The surface this nanobody covers is a patch of helices and an adjoining strand on its target, an archaeal DUF3303 domain-containing protein.

Target sequence: MLVMQAVKHPADLCPAYNEKYRAMTVEWYEKIEQLASKHGVKFLGSYSDHMAHIVFALYDTPSMDSLLKMFAEPEMSAPLAFCKGRVFPVYDHKTTLSMIKK

Starting nanobody: QVQLQESGGGLVQPGGSLTLSCAASGYKSRILRMGWFRQAPGKENEGVAAINIRVDYITYADSVKGRFTISRDNAKDTVYLRMNSLKPEDTAIYYCASLGYDEETYELSKYWGQGTQVTVSS

Modelled complex:
């Protein structure tokens, strides 16, 4: 199943200007593929809107439970010290088209 | 919204014991991880112990291994920190923290308690 993570941080807590939060963000990026694989999750990519201070990450996971176990890893949840986020199921366009045409 | 309430802090002599508790309330979400952090005067916030609820994974800071034990009561959304062989360097404000996921809003968040003071002195 496809799952989107969308996280936002306040501009005054941006990792670009805060050494502590930068280190957490770097570790997240460096470990995401390994820790995702540990839980049977495929990390498909991360996309940043630098002007809005929003980061999107896309996953293919066997279940929400598997993905949430990955987020329980200390390195994956550490950025929540300065970020807020949502983790929600998404559908590719073929699935959406099929649902609409029924 | 999640609220965390710590209790069990106080004054104890070196070598003594205390048990802290953290009760979670206002939950509409799944708790993924709960733990304890501490902050001593003039020092940075330090992770002490944590338990990953869904995978039975427990972590401790090296400074407390063998002396502190984290546990939970599954029926009450309560986490305990049993602290034995307390030392003056364990003096700090102890904070409960939780990582939760709300299945209705899709929010993944950390929540913090107000803290409870632990003082170890003669």
């Amino acid at each position: 199943m496809l799952v989107m993570q969308a996280v936002k941080h306040p501009a005054d807590l941006c990792p670009a200007y805060n050494e502590k939060y930068r280190a957490m963000t770097v570790e997240w990026y460096e470990k995401i593929e390994q820790l995702a694989s540990k839980h049977g999750v495929k990390f498909l990519g991360s996309y940043s809107d630098h002007m809005a201070h929003i980061v999107f990450a896309l996953y293919d996971t066997p279940s929400m439970d598997s993905l949430l176990k990955m987020f329980a890893e200390p390195e994956m949840s550490a950025p929540l010290a300065f970020c807020k986020g949502r983790v929600f199921p998404v559908y590719d366009h073929k699935t959406t088209l099929s649902m609409i045409k029924k | 919204q999640v609220q965390l309430q710590e209790s069990g802090g106080g004054l104890v002599q070196p070598g003594g014991s205390l048990t802290l508790s953290c009760a979670a309330s206002g939950y509409k979400s799944r708790i993924l991880r709960m733990g304890w952090f501490r902050q001593a005067p003039g020092k940075e916030n330090e992770g002490v112990a944590a338990i990953n609820i869904r995978v039975d994974y427990i972590t401790y800071a090296d400074s407390v291994k063998g002396r502190f034990t984290i546990s939970r009561d599954n029926a009450k959304d309560t986490v305990y920190l049993r602290m034995n062989s307390l030392k003056p360097e364990d003096t700090a404000i102890y904070y409960c923290a939780s990582l939760g996921y709300d299945e209705e809003t899709y929010e993944l968040s950390k929540y913090w308690g107000q803290g409870t003071q632990v003082t170890v002195s003669s």

The structures and binding outcomes here are all computational predictions, and none has been measured in an experiment. Residues are numbered sequentially along each chain, with no antibody numbering scheme. Swaps are always in the binder, and each variant is compared with the parent sequence, meaning the best design so far.

Is L99F, in CDR3, likely to make the binder stickier toward the target?

Result: No, likely less sticky. The binder's L99 rests against S77 in a target helix. With phenylalanine there, the model gives no reliable pose, so the new contacts are unknown. The rigid ring may be too bulky for this spot. L99 stays.

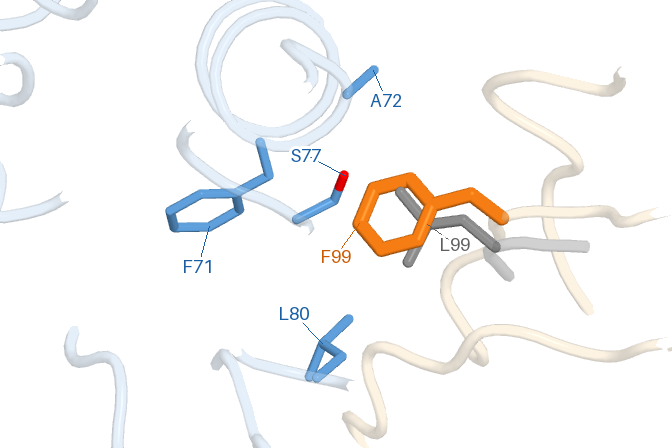
L99F is shown near target F71, A72, S77 and L80, with the old side chain in gray, the new one in orange and target residues in blue. The close-ups each come from a single predicted structure, whose polar contacts are dashed; the text goes by what most predictions agree on, which may be fewer bonds.

Are Y57K in CDR2 and E107D and K110I in CDR3, taken together, bad news for binding?

Result: No, good news: predicted binding rises. Position 57 makes no lasting contact with either side chain, and position 107 only grazes target G85 and R86 before and after. K110 lies against target S77 and L80 and hydrogen-bonds to the S77 backbone, whereas I110 keeps just the L80 contact. A hydrophobic side chain may suit that leucine better, but no swap can be credited alone. All three enter the parent sequence.

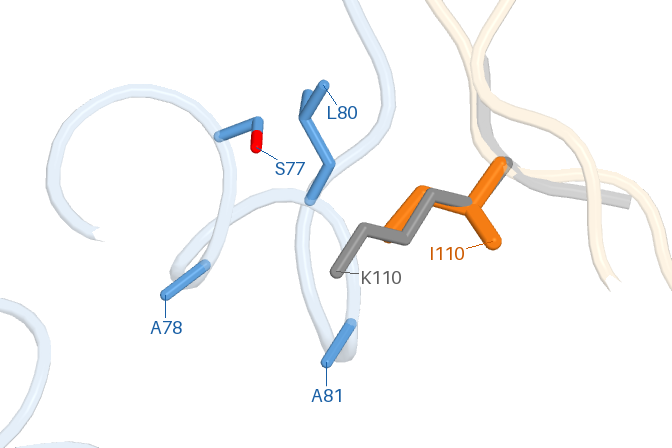
K110I is shown with target S77, A78, L80 and A81.

Does L32F, in CDR1, strengthen or weaken the complex with the target?

Result: It is predicted to weaken it. L32 sits against target L68, and F32 keeps that contact while also reaching A72. Touching more of the target is not necessarily an advantage, and the ring may fit this helix less comfortably than leucine does. L32 stays.

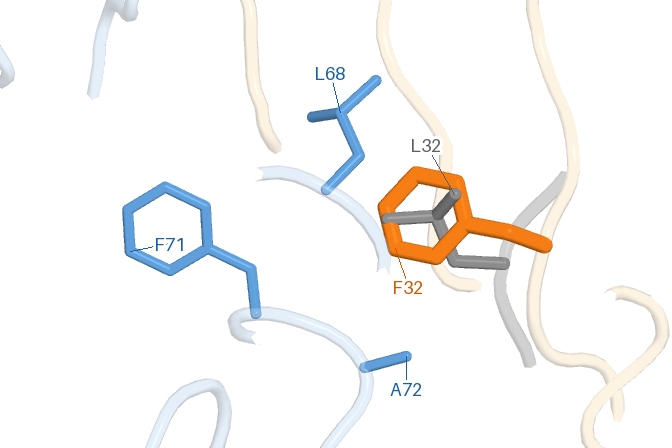
L32F is shown with target L68, F71 and A72.

Is Y101V, in CDR3, likely to make the binder stickier?

Result: No, likely far less sticky. Y101 nestles against target M64, L68 and V87 and hydrogen-bonds to the V87 backbone, linking a helix to the strand. The valine variant has no dependable pose. Valine is short and lacks a hydroxyl, so it probably cannot span that gap. Y101 stays.

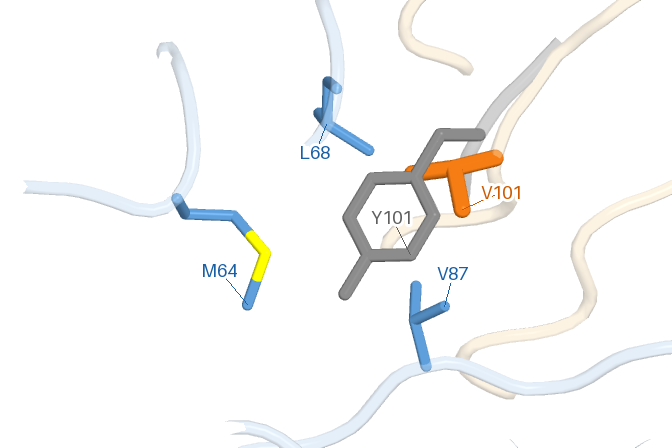
Y101V is shown with target M64, L68 and V87.

Is L108M, in CDR3, bad news for binding?

Result: No, the predicted news is neutral. Like leucine, methionine lies against target F71, L80 and V87, and the backbone hydrogen bond to G85 remains. The binder's Y106 loses its contact with target R86, at no evident cost. This hydrophobic patch seems to accept a more flexible side chain of similar size. The parent sequence keeps L108.

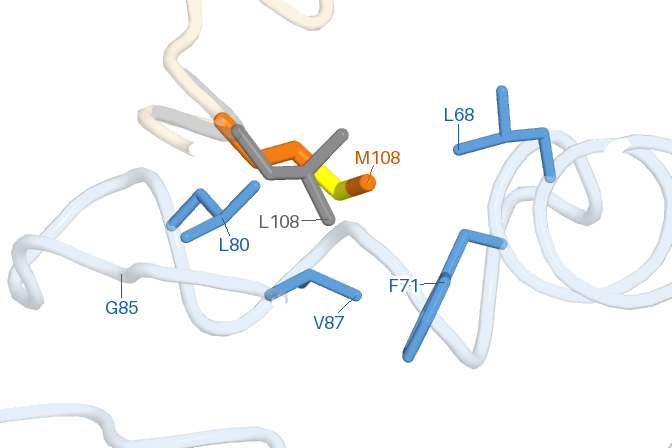
L108M is shown with target L68, F71, L80, G85 and V87.

Do the CDR3 swaps L99V, Y101L and I110M together strengthen or weaken the complex?

Result: They weaken it, according to the model. V99 still touches target S77, and M110 adds A81 to the existing L80 contact. L101 keeps L68 but gives up M64, V87 and the hydrogen bond. Elsewhere, binder L32 gains target F71 and A72, while binder Y106 loses R86. Losing the tyrosine is a plausible cause, though this variant does not isolate it. None of these swaps is kept.

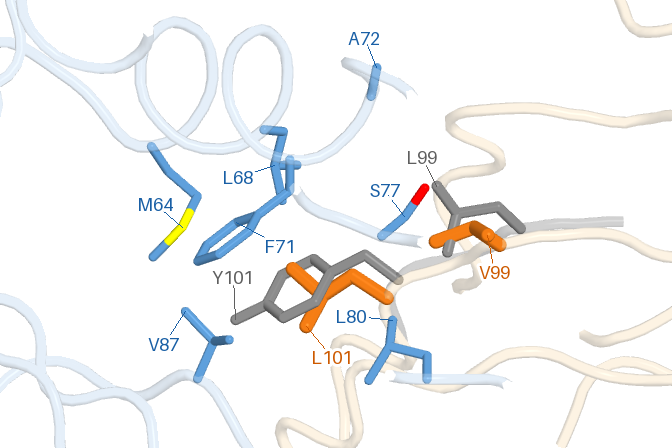
Y101L and L99V are shown with target M64, L68, F71, A72, S77, L80 and V87.

Is L108I, in CDR3, likely to make the binder stickier?

Result: No, likely unchanged. Isoleucine preserves the contacts with target F71, L80 and V87 and the backbone bond to G85, and it also leans against G85. Binder Y106 again loses R86. Since leucine, methionine and isoleucine fare alike, hydrophobic bulk appears to matter more here than exact shape. L108 stays.

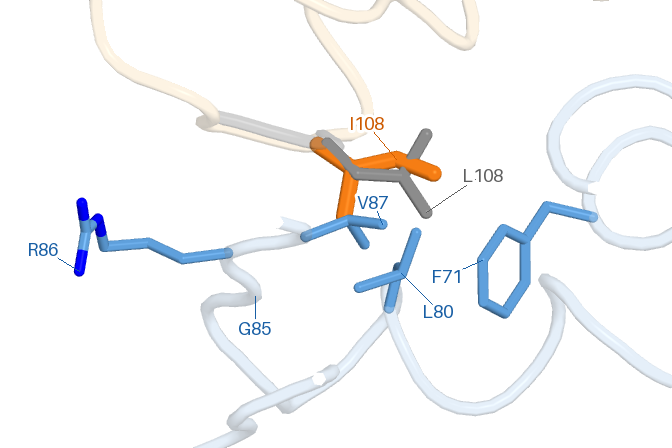
L108I is shown with target F71, L80, G85, R86 and V87.

Are R33K in CDR1 and L99I and Y101F in CDR3 bad news for binding?

Result: Yes, modeled binding suffers. In the parent sequence, R33 hydrogen-bonds to target S77 and the A72 backbone, and K33 keeps only the S77 bond. I99 adds L80 to its S77 contact. F101 still meets M64 and L68 but, lacking the hydroxyl, loses its hydrogen bond and its contact with V87. Binder L32 gains A72, and binder Y106 loses R86. The added packing may not repay the lost hydrogen bonds, but the swaps cannot be judged separately. All are dropped.

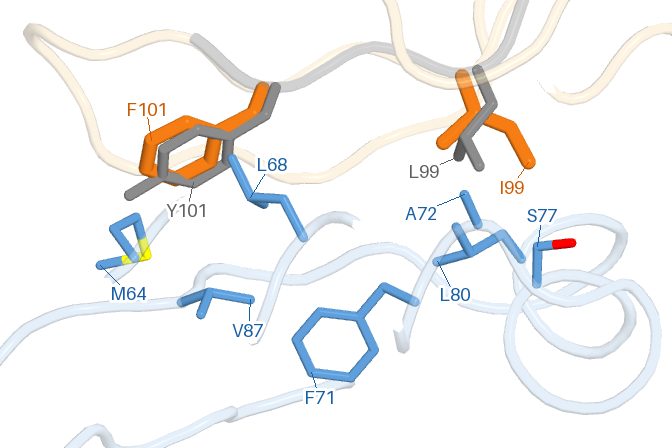
Y101F and L99I are shown with target M64, L68, F71, A72, S77, L80 and V87.

Does Y106I, in CDR3, strengthen or weaken the complex?

Result: The prediction is a weaker complex. Y106 lies along the target strand, covering R86, V87, F88 and P89. Isoleucine keeps the backbone hydrogen bond to V87, but its packing shrinks to R86 and F88. Binder Y101 also loses target M64, and binder T105 loses its backbone bond to R86. A broad ring here may steady the surrounding loop. Y106 stays.

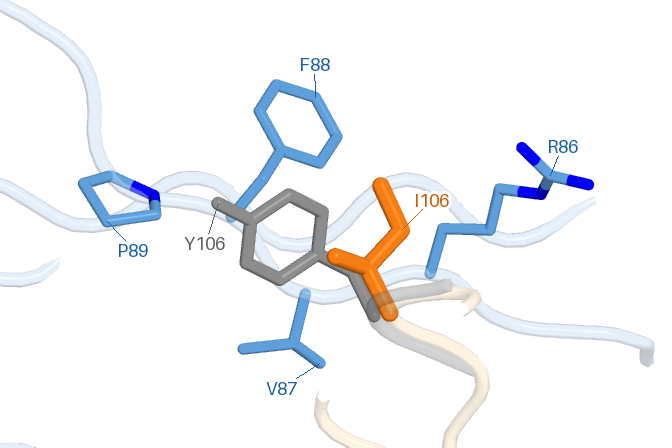
Y106I is shown with target R86, V87, F88 and P89.

Is R30Y, in CDR1, likely to make the binder stickier?

Result: No, likely about as sticky as before. R30 forms a salt bridge with target D65 and touches L68, while Y30 makes no lasting contact. Binder R33 picks up packing against A72. The salt bridge may be worth little, as is common where water competes for the charges. R30 is retained.

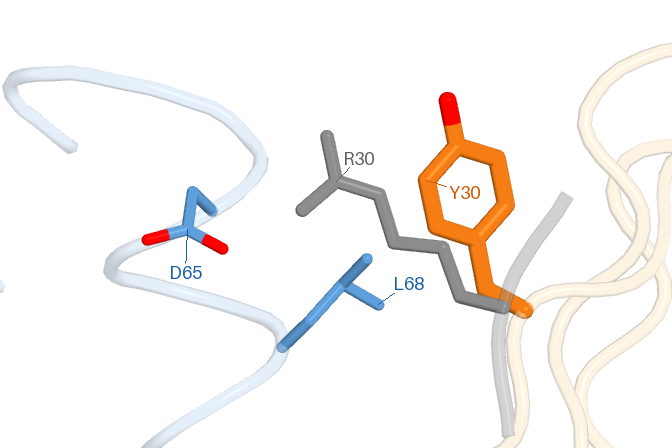
R30Y is shown with target D65 and L68.

Is R30D, at the same position, bad news for binding?

Result: No, it is neutral news in the model. Aspartate cannot pair with the negatively charged target D65, and it merely brushes L68. That even a charge reversal is tolerated suggests the interface depends little on this position. R30 stays.

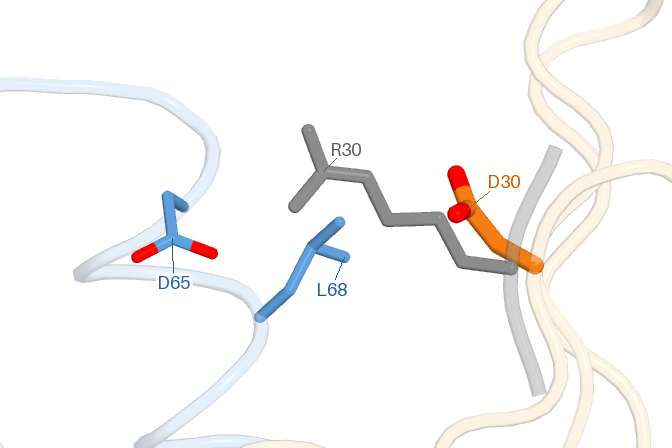
R30D is shown with target D65 and L68.

Does Y106F, in CDR3, strengthen or weaken the complex?

Result: It is predicted to do neither. F106 covers target R86 through P89 just as tyrosine does and keeps the backbone bond to V87. Set beside Y106I, this suggests that the ring matters and its hydroxyl is dispensable. The parent sequence keeps Y106.

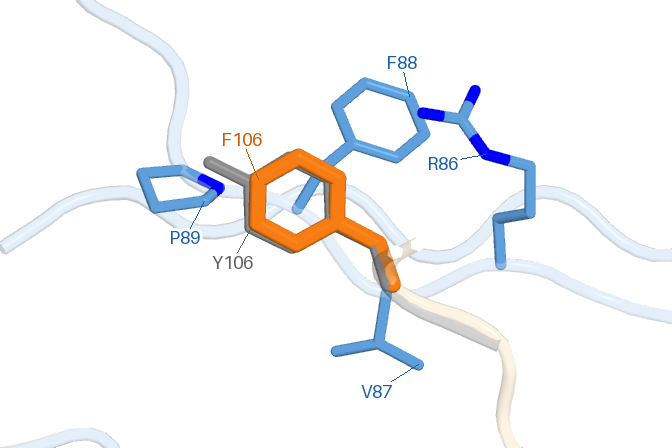
Y106F is shown with target R86, V87, F88 and P89.

Is D102N, in CDR3, likely to make the binder stickier?

Result: Yes, likely stickier. Neither side chain holds a steady contact with the target, so the contacts do not explain the gain. The swap removes a negative charge beside binder Y101 with little change in shape, which might influence the loop or longer-range electrostatics. N102 joins the parent sequence.

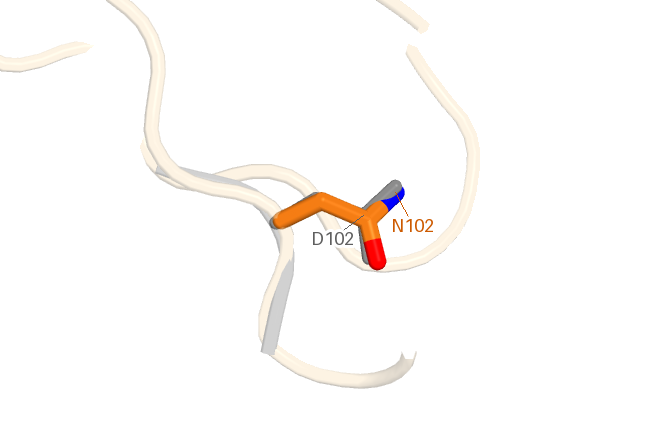
D102N is shown with no target residue near enough to draw.

Are R54F and D56G, both in CDR2, bad news for binding?

Result: No, good news: binding is expected to rise. R54 pairs with target D65 in the starting design, but in the parent sequence it only skims K69. F54 settles against L68, K69 and A72, a helix face whose nonpolar side chains and lysine stem could suit a ring. Position 56 has no stable contact either way, although glycine might help the loop bend. Their separate contributions are unknown, and both swaps are carried forward.

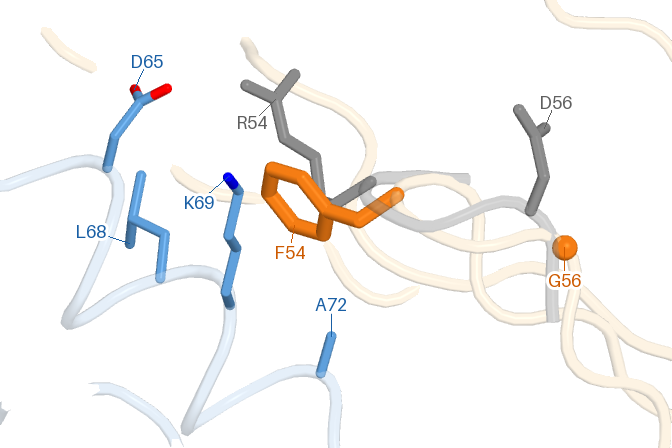
R54F and D56G are shown with target D65, L68, K69 and A72.

Does V55N, in CDR2, strengthen or weaken the complex?

Result: It strengthens the modeled complex. V55 touches target K69 in the starting design but has no persistent contact in the parent sequence, and N55 has none either. The contacts offer no explanation, though a polar residue may be more comfortable in an exposed loop. N55 is adopted.

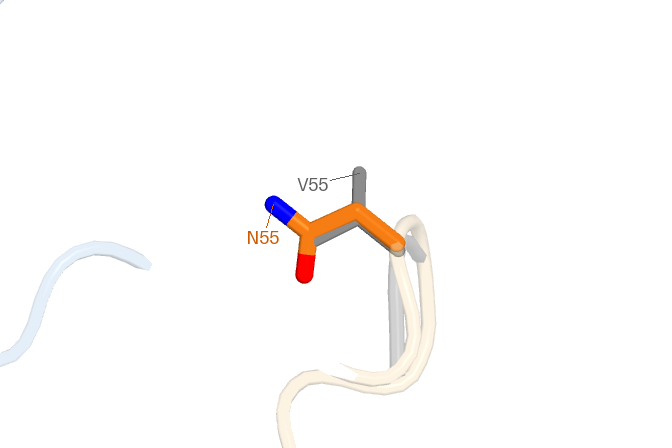
V55N is shown with no target residue within drawing range.

Is R30K, in CDR1, likely to make the binder stickier?

Result: No, likely unchanged. Lysine keeps the salt bridge to target D65 and loses the contact with L68. Together with the tyrosine and aspartate variants, this points to a permissive position. R30 remains.

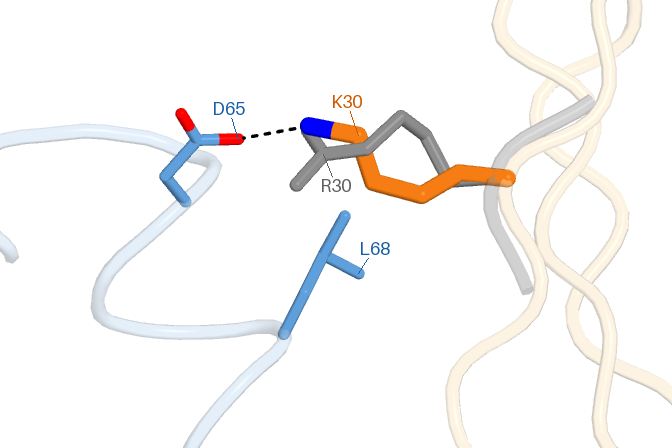
R30K is shown with target D65 and L68.

Are N52M in CDR2 and Y101F and I110E in CDR3 bad news for binding?

Result: Yes, predicted binding suffers badly. M52 presses against target A72, which N52 hardly reaches. F101 again keeps M64 and L68 while losing V87 and the hydrogen bond, and binder Y106 loses R86. E110 still touches L80 but places a negative charge against that hydrophobic residue. Both CDR3 swaps are plausible liabilities, yet the blame cannot be divided among the three. None is kept.

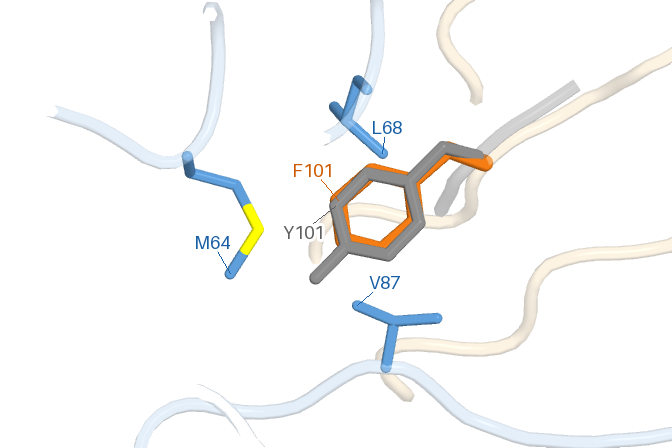
Y101F is shown with target M64, L68 and V87.

Does I53V, in CDR2, strengthen or weaken the complex?

Result: Neither, by the model's estimate. Isoleucine and valine both lack a steady target contact here, and trimming one carbon seems to disturb little. I53 stays.

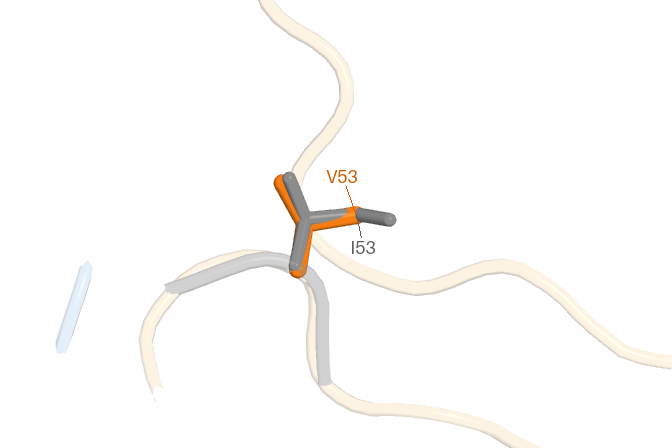
I53V is shown with no target residue close by.

The best design overall is the V55N variant, which also carries R54F, D56G, Y57K, D102N, E107D and K110I. It is predicted to bind far better than the starting nanobody, and its interface is modeled with confidence.

Final nanobody: QVQLQESGGGLVQPGGSLTLSCAASGYKSRILRMGWFRQAPGKENEGVAAINIFNGKITYADSVKGRFTISRDNAKDTVYLRMNSLKPEDTAIYYCASLGYNEETYDLSIYWGQGTQVTVSS

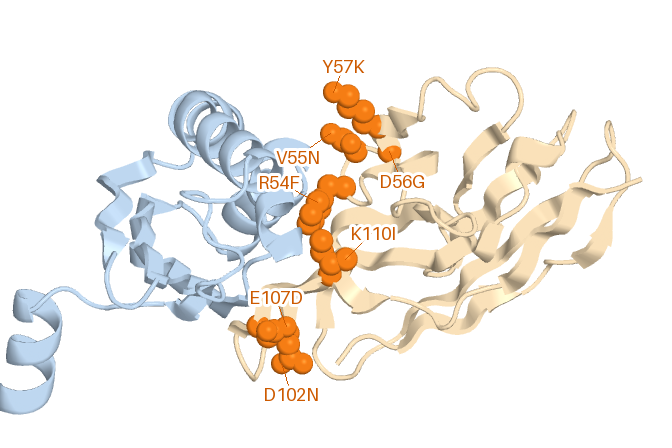
The whole final complex is shown with the target in pale blue, the binder in pale orange and side chains that differ from the start as orange spheres.

For this target, the predictions favor an interface carried mainly by CDR3, with backbone hydrogen bonds from binder positions 105, 106 and 108 to the target strand at G85 to V87. They favor tyrosine at 101, reaching target M64, L68 and V87; every variant that replaces it fares worse, although only valine is tried alone. Position 106 suits an aromatic ring, with or without a hydroxyl, and 108 suits a medium-sized hydrophobic side chain against target F71, L80 and V87.

Around that core, the predictions favor leucine at binder positions 32 and 99. Phenylalanine at 54 and isoleucine at 110 make nonpolar contact with the target helices, though each arrives alongside other swaps. Asparagine is favored at 55 and 102 without steady target contact. The final model has salt bridges from binder R30 to target D65 and from framework E44 to target K20, but the first appears optional and the second is untested. The predictions advise against phenylalanine at 32 or 99, against giving up the ring at 101 or 106 and, more tentatively, against removing the hydroxyl at 101 or placing a negative charge at 110.